The target is a GntR family transcriptional regulator from Micrococcales.

Target sequence: MSTQISVDLEAATAPYEQIRSQIAALINLGELAPGNRLPTVRALATDLGVAAGTVARAYKELEAEGLISSRRRAGTVVSERPGSADT

Starting nanobody, numbered sequentially along the chain: QVQLVESGGGLVQAGGSLRLSCAASGSISSIDAMGWYRQAPGKERELVAAIMLDFGSAYYADSVKGRFTISRDNAKNTVYLQMNSLKPEDTAVYYCAADDYKYYPVYWGQGTQVTVSS

Predicted structure:
Amino acid sequence: MSTQISVDLEAATAPYEQIRSQIAALINLGELAPGNRLPTVRALATDLGVAAGTVARAYKELEAEGLISSRRRAGTVVSERPGSADT
Amino acid sequence: QVQLVESGGGLVQAGGSLRLSCAASGSISSIDAMGWYRQAPGKERELVAAIMLDFGSAYYADSVKGRFTISRDNAKNTVYLQMNSLKPEDTAVYYCAADDYKYYPVYWGQGTQVTVSS
Repeated sequence: MSTQISVDLEAATAPYEQIRSQIAALINLGELAPGNRLPTVRALATDLGVAAGTVARAYKELEAEGLISSRRRAGTVVSERPGSADT
Repeated sequence: QVQLVESGGGLVQAGGSLRLSCAASGSISSIDAMGWYRQAPGKERELVAAIMLDFGSAYYADSVKGRFTISRDNAKNTVYLQMNSLKPEDTAVYYCAADDYKYYPVYWGQGTQVTVSS
């Protein structure tokens, strides 16, 4: 995951939105398939050099969009998507 | 409606270079990322590179890292794929793709053939 996305702290786009939009794009473009596991919030935050709350916000928004699901014991995974009806 | 127009494909000898272009037009205000897929005969389509149009972060498949570079123009409606050190296994049809976060997840171009001879 950390080699697939990056954060530019000097860009105008907020760090959480950079994280959210890059993960969303990789899901939509098919690089991250349903069932693929995402890193924990803390692991990704460490790898990207951002606060854990920044990653947590990105994951919360991705979950609200239906792109990922948080499972208490299974971690966070890319959601099964309906066919191309949302495309 | 988004239209994607690819150009720059062709035939090149191994070790050579090509530069692909993809211009997006139409209702492009919600396009947040653009990129390139490729598909060789008998193989699955694979994402080669993508770039976030607003802040420029790029993704590359492992098979092309260090050889291919994706970039965007100042208007953020055209992306380029500079392909260096080309190998015969890079032979494929290359498709431009655009991610629209509001209306459609992905738009596709018609493709441009890249052929790398040994």

All structures and binding outcomes here are computed, not measured.

## Design 1: two aspartates

Q: In the binder's CDR2, S57 hydrogen-bonds to target S6, while Y59 lies against target Q4, L26 and E31, hydrogen-bonding to the last. What do S57→D and Y59→D do?

A: The design ranks far worse than the start, which remains our reference. No reliable pose emerges. Losing the ring or bringing negative charge near target E31 could be responsible.

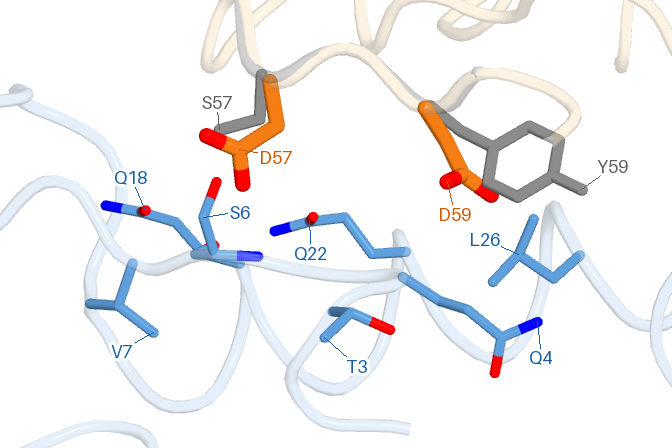
S57→D and Y59→D are overlaid on the earlier pose, with old side chains gray, new ones orange and target residues, including Q4, S6 and L26, blue. Throughout, dashed lines are the polar contacts of just the one model drawn; the discussion ignores those that don't recur across predictions.

## Design 2: position 50

Q: Binder A50, in CDR2, only grazes target L29. How does A50→F fare?

A: It ranks better and becomes the reference. The ring reaches target A25, L26 and L29, probably covering a hydrophobic helix face that alanine leaves open.

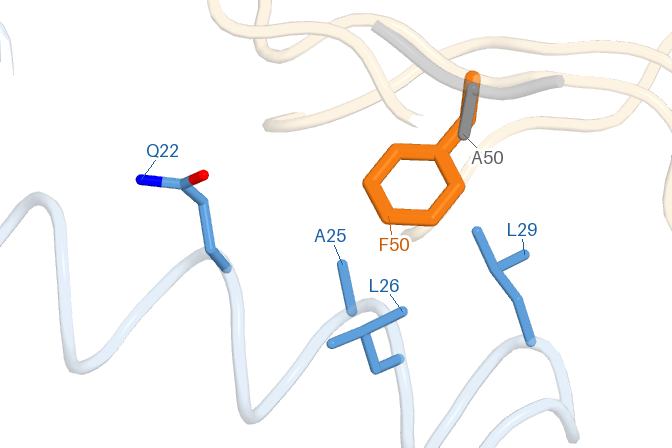
A50→F appears beside target A25, L26 and L29.

## Design 3: positions 50 and 55

Q: Binder F50 covers target A25, L26 and L29, and F55, also in CDR2, meets target T13, Q18 and Q22. What follows from F50→G with F55→R?

A: Predicted binding is far worse, so both phenylalanines stay. The binder cannot be placed reliably. Lost aromatic packing is a plausible cause, though neither change is isolated.

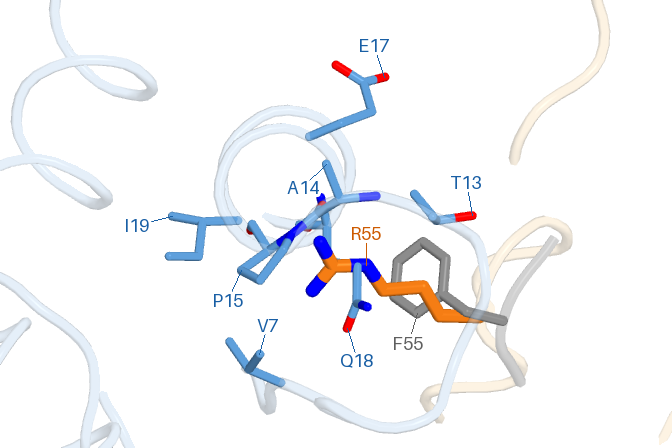
F55→R is overlaid on the earlier pose near target T13 and Q18.

## Design 4: positions 97 and 102

Q: Neither A97 nor K102, in the binder's CDR3, touches the target consistently. What about A97→I and K102→P?

A: The pair ranks far better and is carried forward. I97 meets target L29, while P102 has no steady contact. Binder Y101 gains contact with target R20 and a hydrogen bond to target E65, and binder Y37 loses its packing against target L29. Isoleucine may fill a hydrophobic gap and proline may shape the loop, but the credit cannot be divided.

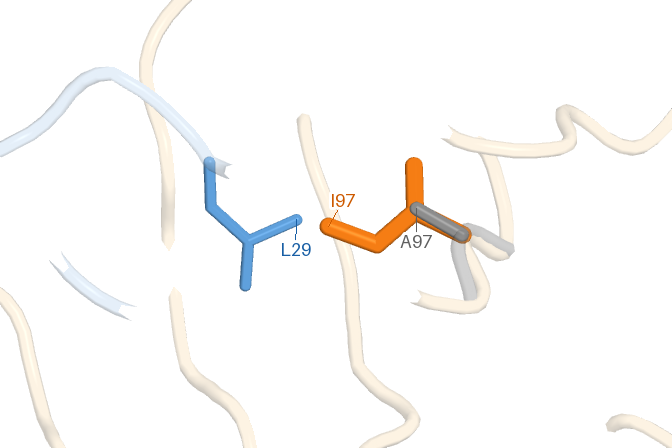
A97→I is shown with target L29.

## Design 5: asparagine and leucine

Q: Binder S57 bonds to target S6, and binder Y59 spans target Q4, L26 and E31. How do S57→N and Y59→L compare?

A: They rank far worse and are dropped. N57 still bonds to target S6. L59 touches target Q4, I5 and L26 but misses E31, and binder I97 loses target L29. Leucine may replace a flat ring poorly, although asparagine could contribute.

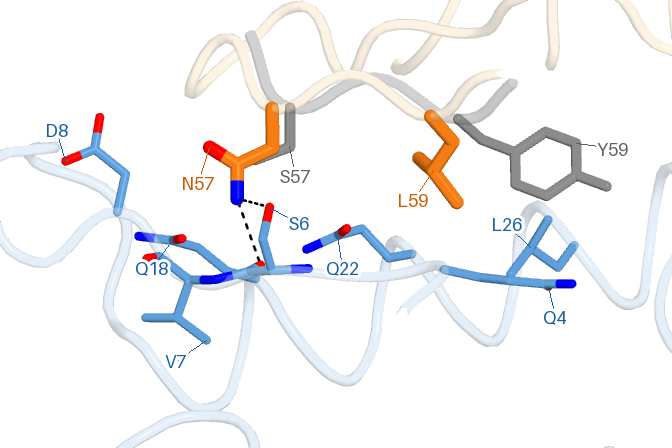
S57→N and Y59→L appear near target Q4, S6 and L26.

## Design 6: histidine at 59

Q: Binder Y59 rests on target Q4 and L26 and bonds to target E31. What does Y59→H do alone?

A: It is predicted to bind worse, so tyrosine stays. H59 hydrogen-bonds to target Q22 and the Q4 backbone but leaves target L26 and E31. The smaller, more polar ring probably covers this patch less well.

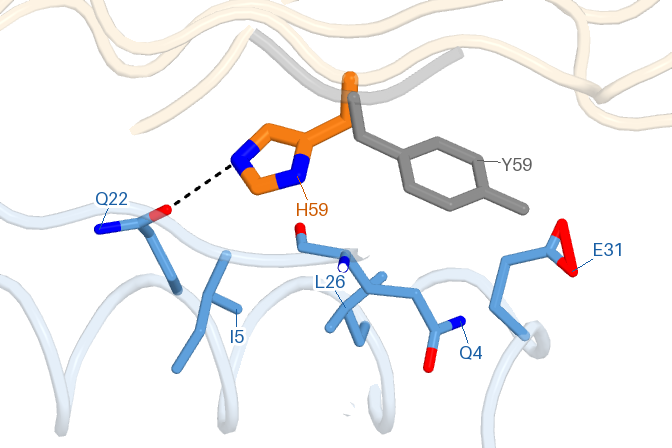
Y59→H is shown among target Q4, Q22, L26 and E31.

## Design 7: position 97

Q: Binder I97 leans on target L29. What happens with I97→Q?

A: The design ranks far worse, and I97 is retained. There is no dependable pose to inspect, but a polar amide is probably a poor partner for the target's leucine.

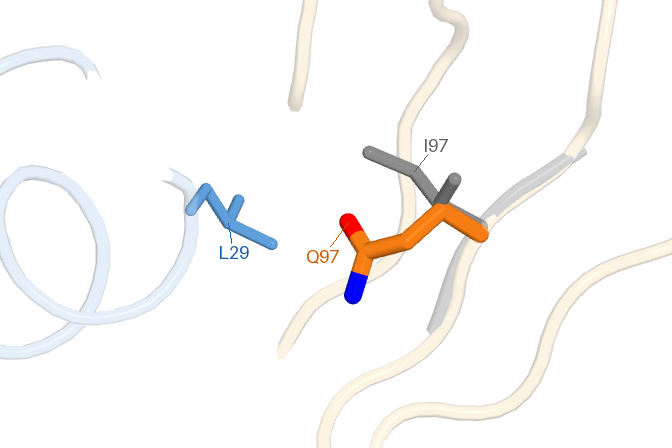
I97→Q is overlaid on the earlier pose beside target L29.

## Design 8: two serines

Q: In the binder's CDR3, Y101 touches target R20 and bonds to target E65, while V106 contacts target L29. What comes of Y101→S with V106→S?

A: This pair ranks worse and is set aside. The S101 backbone bonds to target N28, S106 only skims target N28 and L29, and binder P102 picks up target L67. The small polar side chains likely give up useful packing at one or both sites.

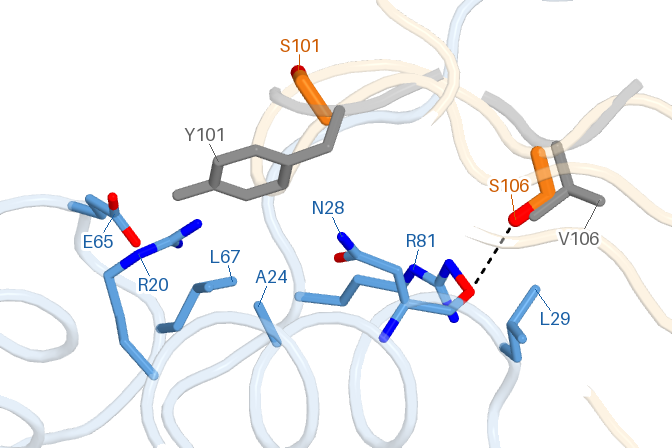
Y101→S and V106→S appear with target R20, N28, L29 and E65.

## Design 9: position 54

Q: Binder D54, in CDR2, just brushes target T13. How does D54→F turn out?

A: It is predicted to bind far worse, so D54 stays. With no trustworthy pose, contacts do not explain why. Aspartate may support the loop's turn or suit an exposed site.

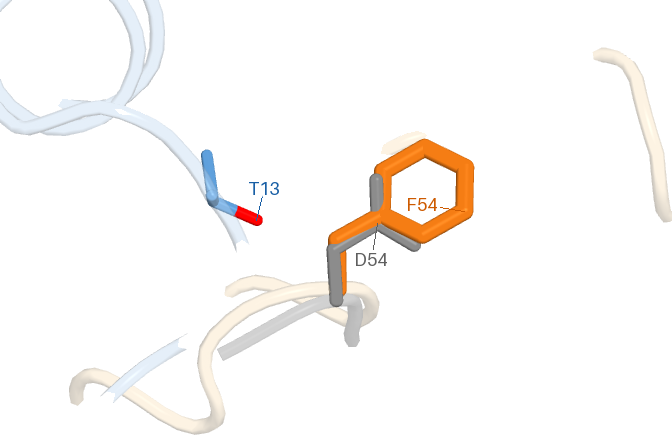
D54→F is overlaid on the earlier pose near target T13.

## Design 10: arginine at 59

Q: Binder Y59 contacts target Q4, L26 and the acidic E31. What should we expect from Y59→R?

A: It ranks far worse, leaving the reference as it is. R59 touches target Q4 and bonds to the backbone of target S2 and Q4, forming no salt bridge with E31. These bonds apparently cannot replace the ring's packing.

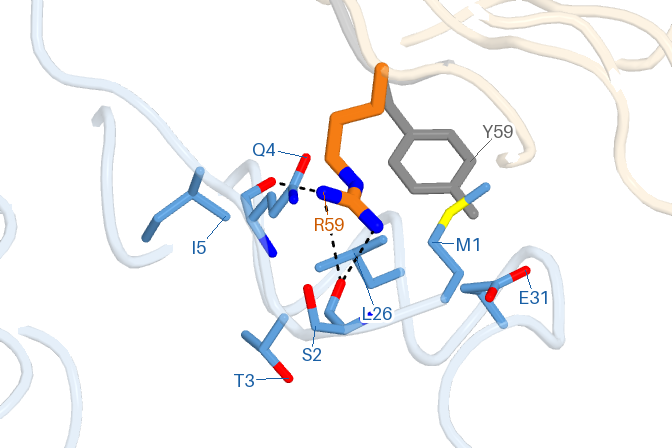
Y59→R is drawn with target S2, Q4, L26 and E31.

## Design 11: position 106

Q: Binder V106 sits against target L29. What is the effect of V106→M?

A: The ranking is about the same, and valine stays. M106 also contacts target L29, suggesting that either hydrophobic side chain serves.

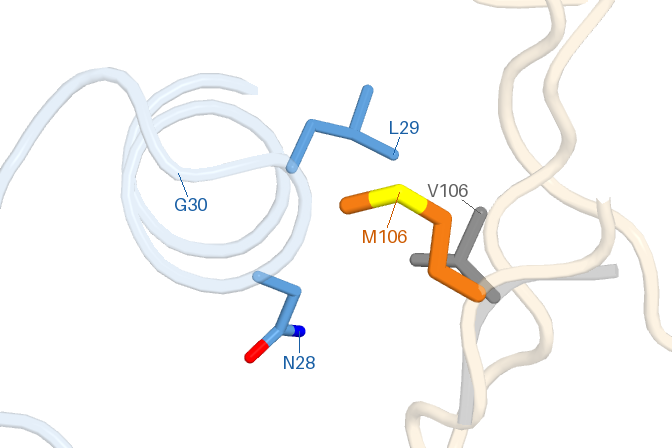
V106→M appears beside target N28, L29 and G30.

## Design 12: positions 59 and 99

Q: Binder Y59 lies on target Q4 and L26 and bonds to target E31. Binder D99, in CDR3, touches and bonds to target N28. What do Y59→F and D99→L bring?

A: The design is predicted to bind better and becomes the reference. Those hydrogen bonds disappear, but F59 still covers target Q4, L26 and E31, and L99 meets target A25 and N28. Added hydrophobic contact may outweigh the lost bonds, though neither change is tested alone.

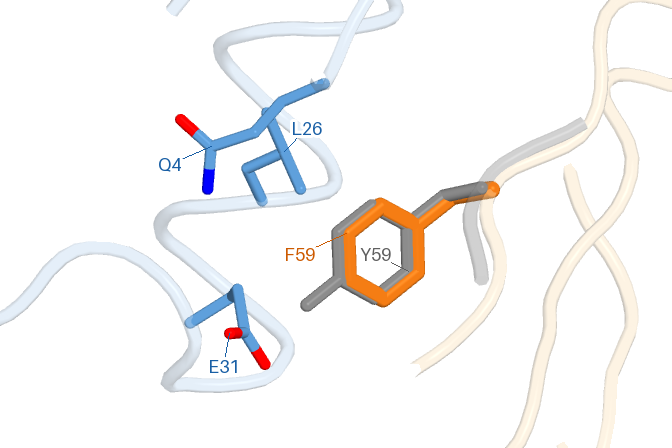
Y59→F is shown against target Q4, L26 and E31.

## Design 13: positions 59 and 101

Q: Binder F59 spans target Q4, L26 and E31, and binder Y101 meets target R20 and bonds to E65. How do F59→L and Y101→F fare?

A: They rank far worse, and neither is kept. L59 loses target E31, F101 scarcely reaches target R20, and binder Y104 loses its bond to target R20 and its contact with A24. Leucine again seems a poor substitute for the ring, but the missing hydroxyl at 101 may also matter.

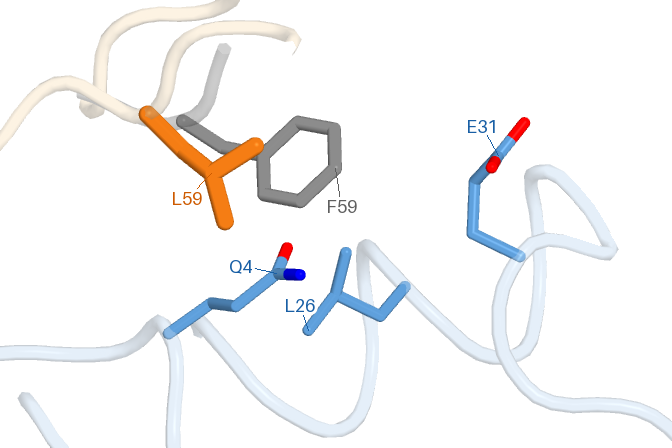
F59→L appears with target Q4, L26 and E31.

## Design 14: positions 59 and 104

Q: Binder F59 covers target Q4, L26 and E31. Binder Y104, in CDR3, bonds to target R20 and E65 and rests against target A24, N28 and L67. What about F59→Y with Y104→R?

A: Predicted binding is about level, so the reference stands. Y59 regains the bond to target E31. R104 keeps only target N28 and sits near the like-charged target R81, while binder Y101 gains packing against target E65. Gains may offset losses, but the contacts do not clearly explain the tie.

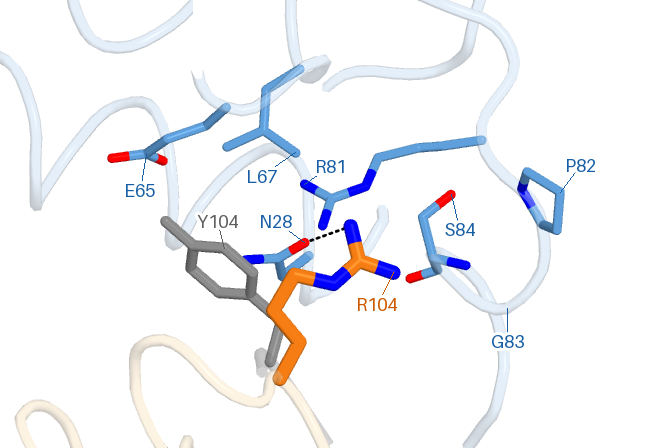
Y104→R is drawn near target N28, E65, L67 and R81.

## Design 15: position 105

Q: Binder P105, in CDR3, makes no lasting target contact. What does P105→T do?

A: It ranks better and joins the reference. T105 has no steady contact either, but neighbouring Y104 gains packing against target E65. Removing proline's backbone constraint may let the loop settle more favorably.

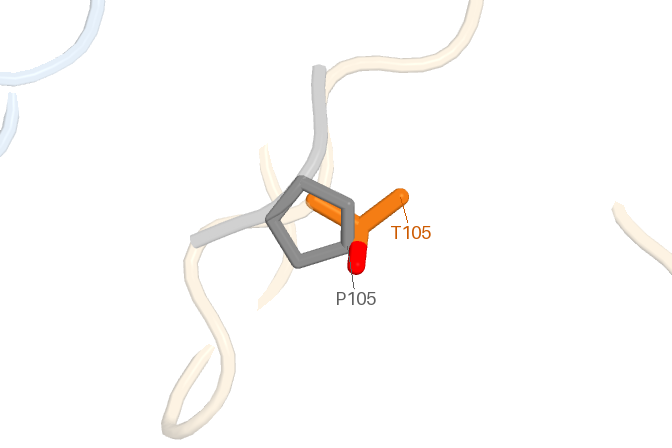
P105→T is shown with no target residue close enough to draw.

## Design 16: position 55

Q: Binder F55 nestles against target T13, Q18 and Q22. What results from F55→Y?

A: It ranks about the same, and F55 remains. Tyrosine keeps those contacts and adds hydrogen bonds to target S21, Q22 and the Q18 backbone. These may only repay the cost of taking the hydroxyl out of water.

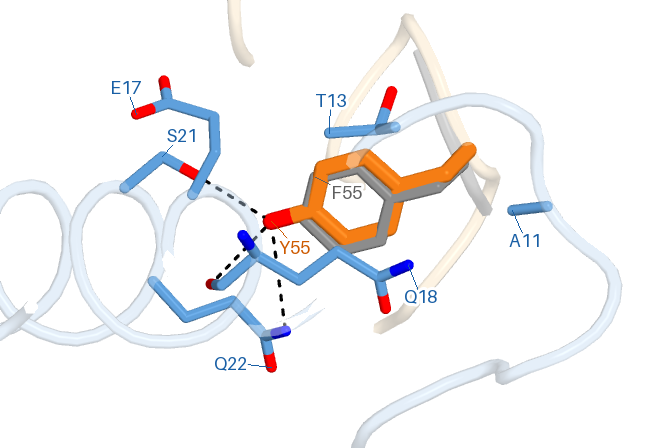
F55→Y appears among target T13, Q18, S21 and Q22.

## Design 17: position 99

Q: Binder L99 now rests on target A25. How does L99→A compare?

A: Alanine is predicted to bind worse, so leucine stays. A99 loses target A25 and only grazes N28 and L29, while binder Y37 loses packing against target L29. A methyl group is probably too short to cover this helix.

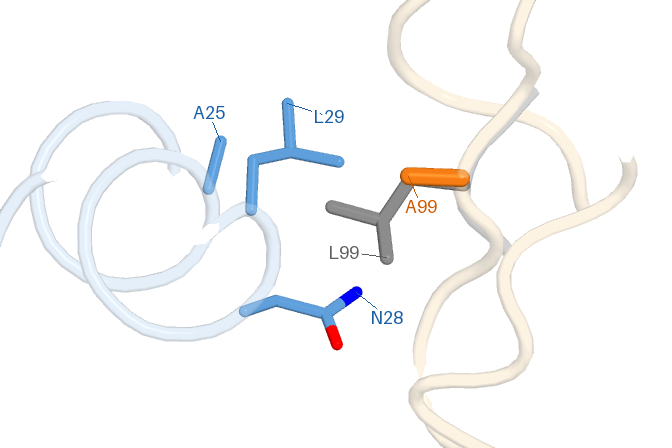
L99→A is shown beside target A25, N28 and L29.

## Design 18: positions 50 and 104

Q: Binder F50 covers target A25, L26 and L29, and binder Y104 engages target R20, A24, N28, E65 and L67. What follows from F50→A with Y104→G?

A: The design ranks far worse and is discarded. A50 merely brushes target L29, as G104 does target N28. Undoing the gain of design 2 probably accounts for some of the loss, and glycine may add to it by removing contacts and loosening the loop.

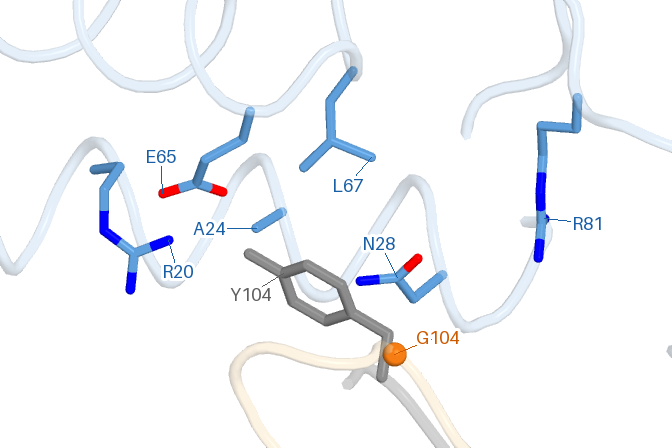
Y104→G appears with target R20, A24, N28, E65 and L67.

## What the predictions favor

Design 15 is the best overall and ranks far better than the start. It carries A50→F, Y59→F, A97→I, D99→L, K102→P and P105→T.

Final sequence: QVQLVESGGGLVQAGGSLRLSCAASGSISSIDAMGWYRQAPGKERELVAFIMLDFGSAFYADSVKGRFTISRDNAKNTVYLQMNSLKPEDTAVYYCIALDYPYYTVYWGQGTQVTVSS

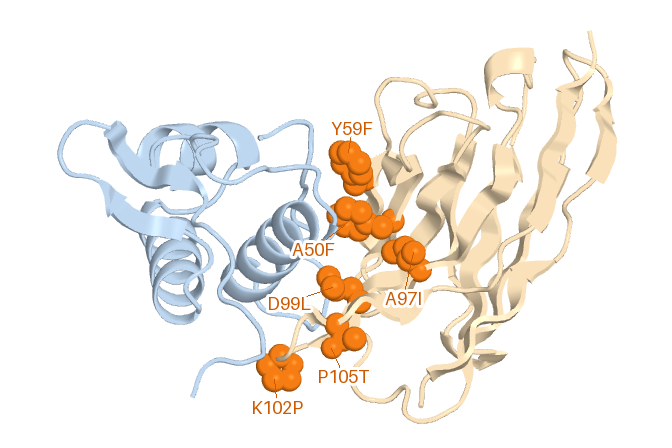
The final complex shows the target in pale blue, the binder in pale orange and the side chains that differ from the start as orange spheres.

The predictions favor hydrophobic cover for the target helix bearing A25, L26 and L29. The binder supplies it through phenylalanine at 50, isoleucine at 97, leucine at 99 and valine or methionine at 106, alongside framework Y37 and L47.

Beside this core, they favor phenylalanine or tyrosine at binder 55 and 59, with binder S57 bonding to target S6. Binder Y101 and Y104 cover the area around target R20 and E65, although arginine at 104 is tolerated together with Y59. Loop residues with little direct contact matter too: the predictions prefer threonine to proline at binder 105, and aspartate to phenylalanine at 54.

They disfavor shrinking binder 50 or 99, placing polar glutamine at 97, and giving 59 a charged, aliphatic or smaller side chain. Extra hydrogen bonds alone do not reliably improve predicted binding.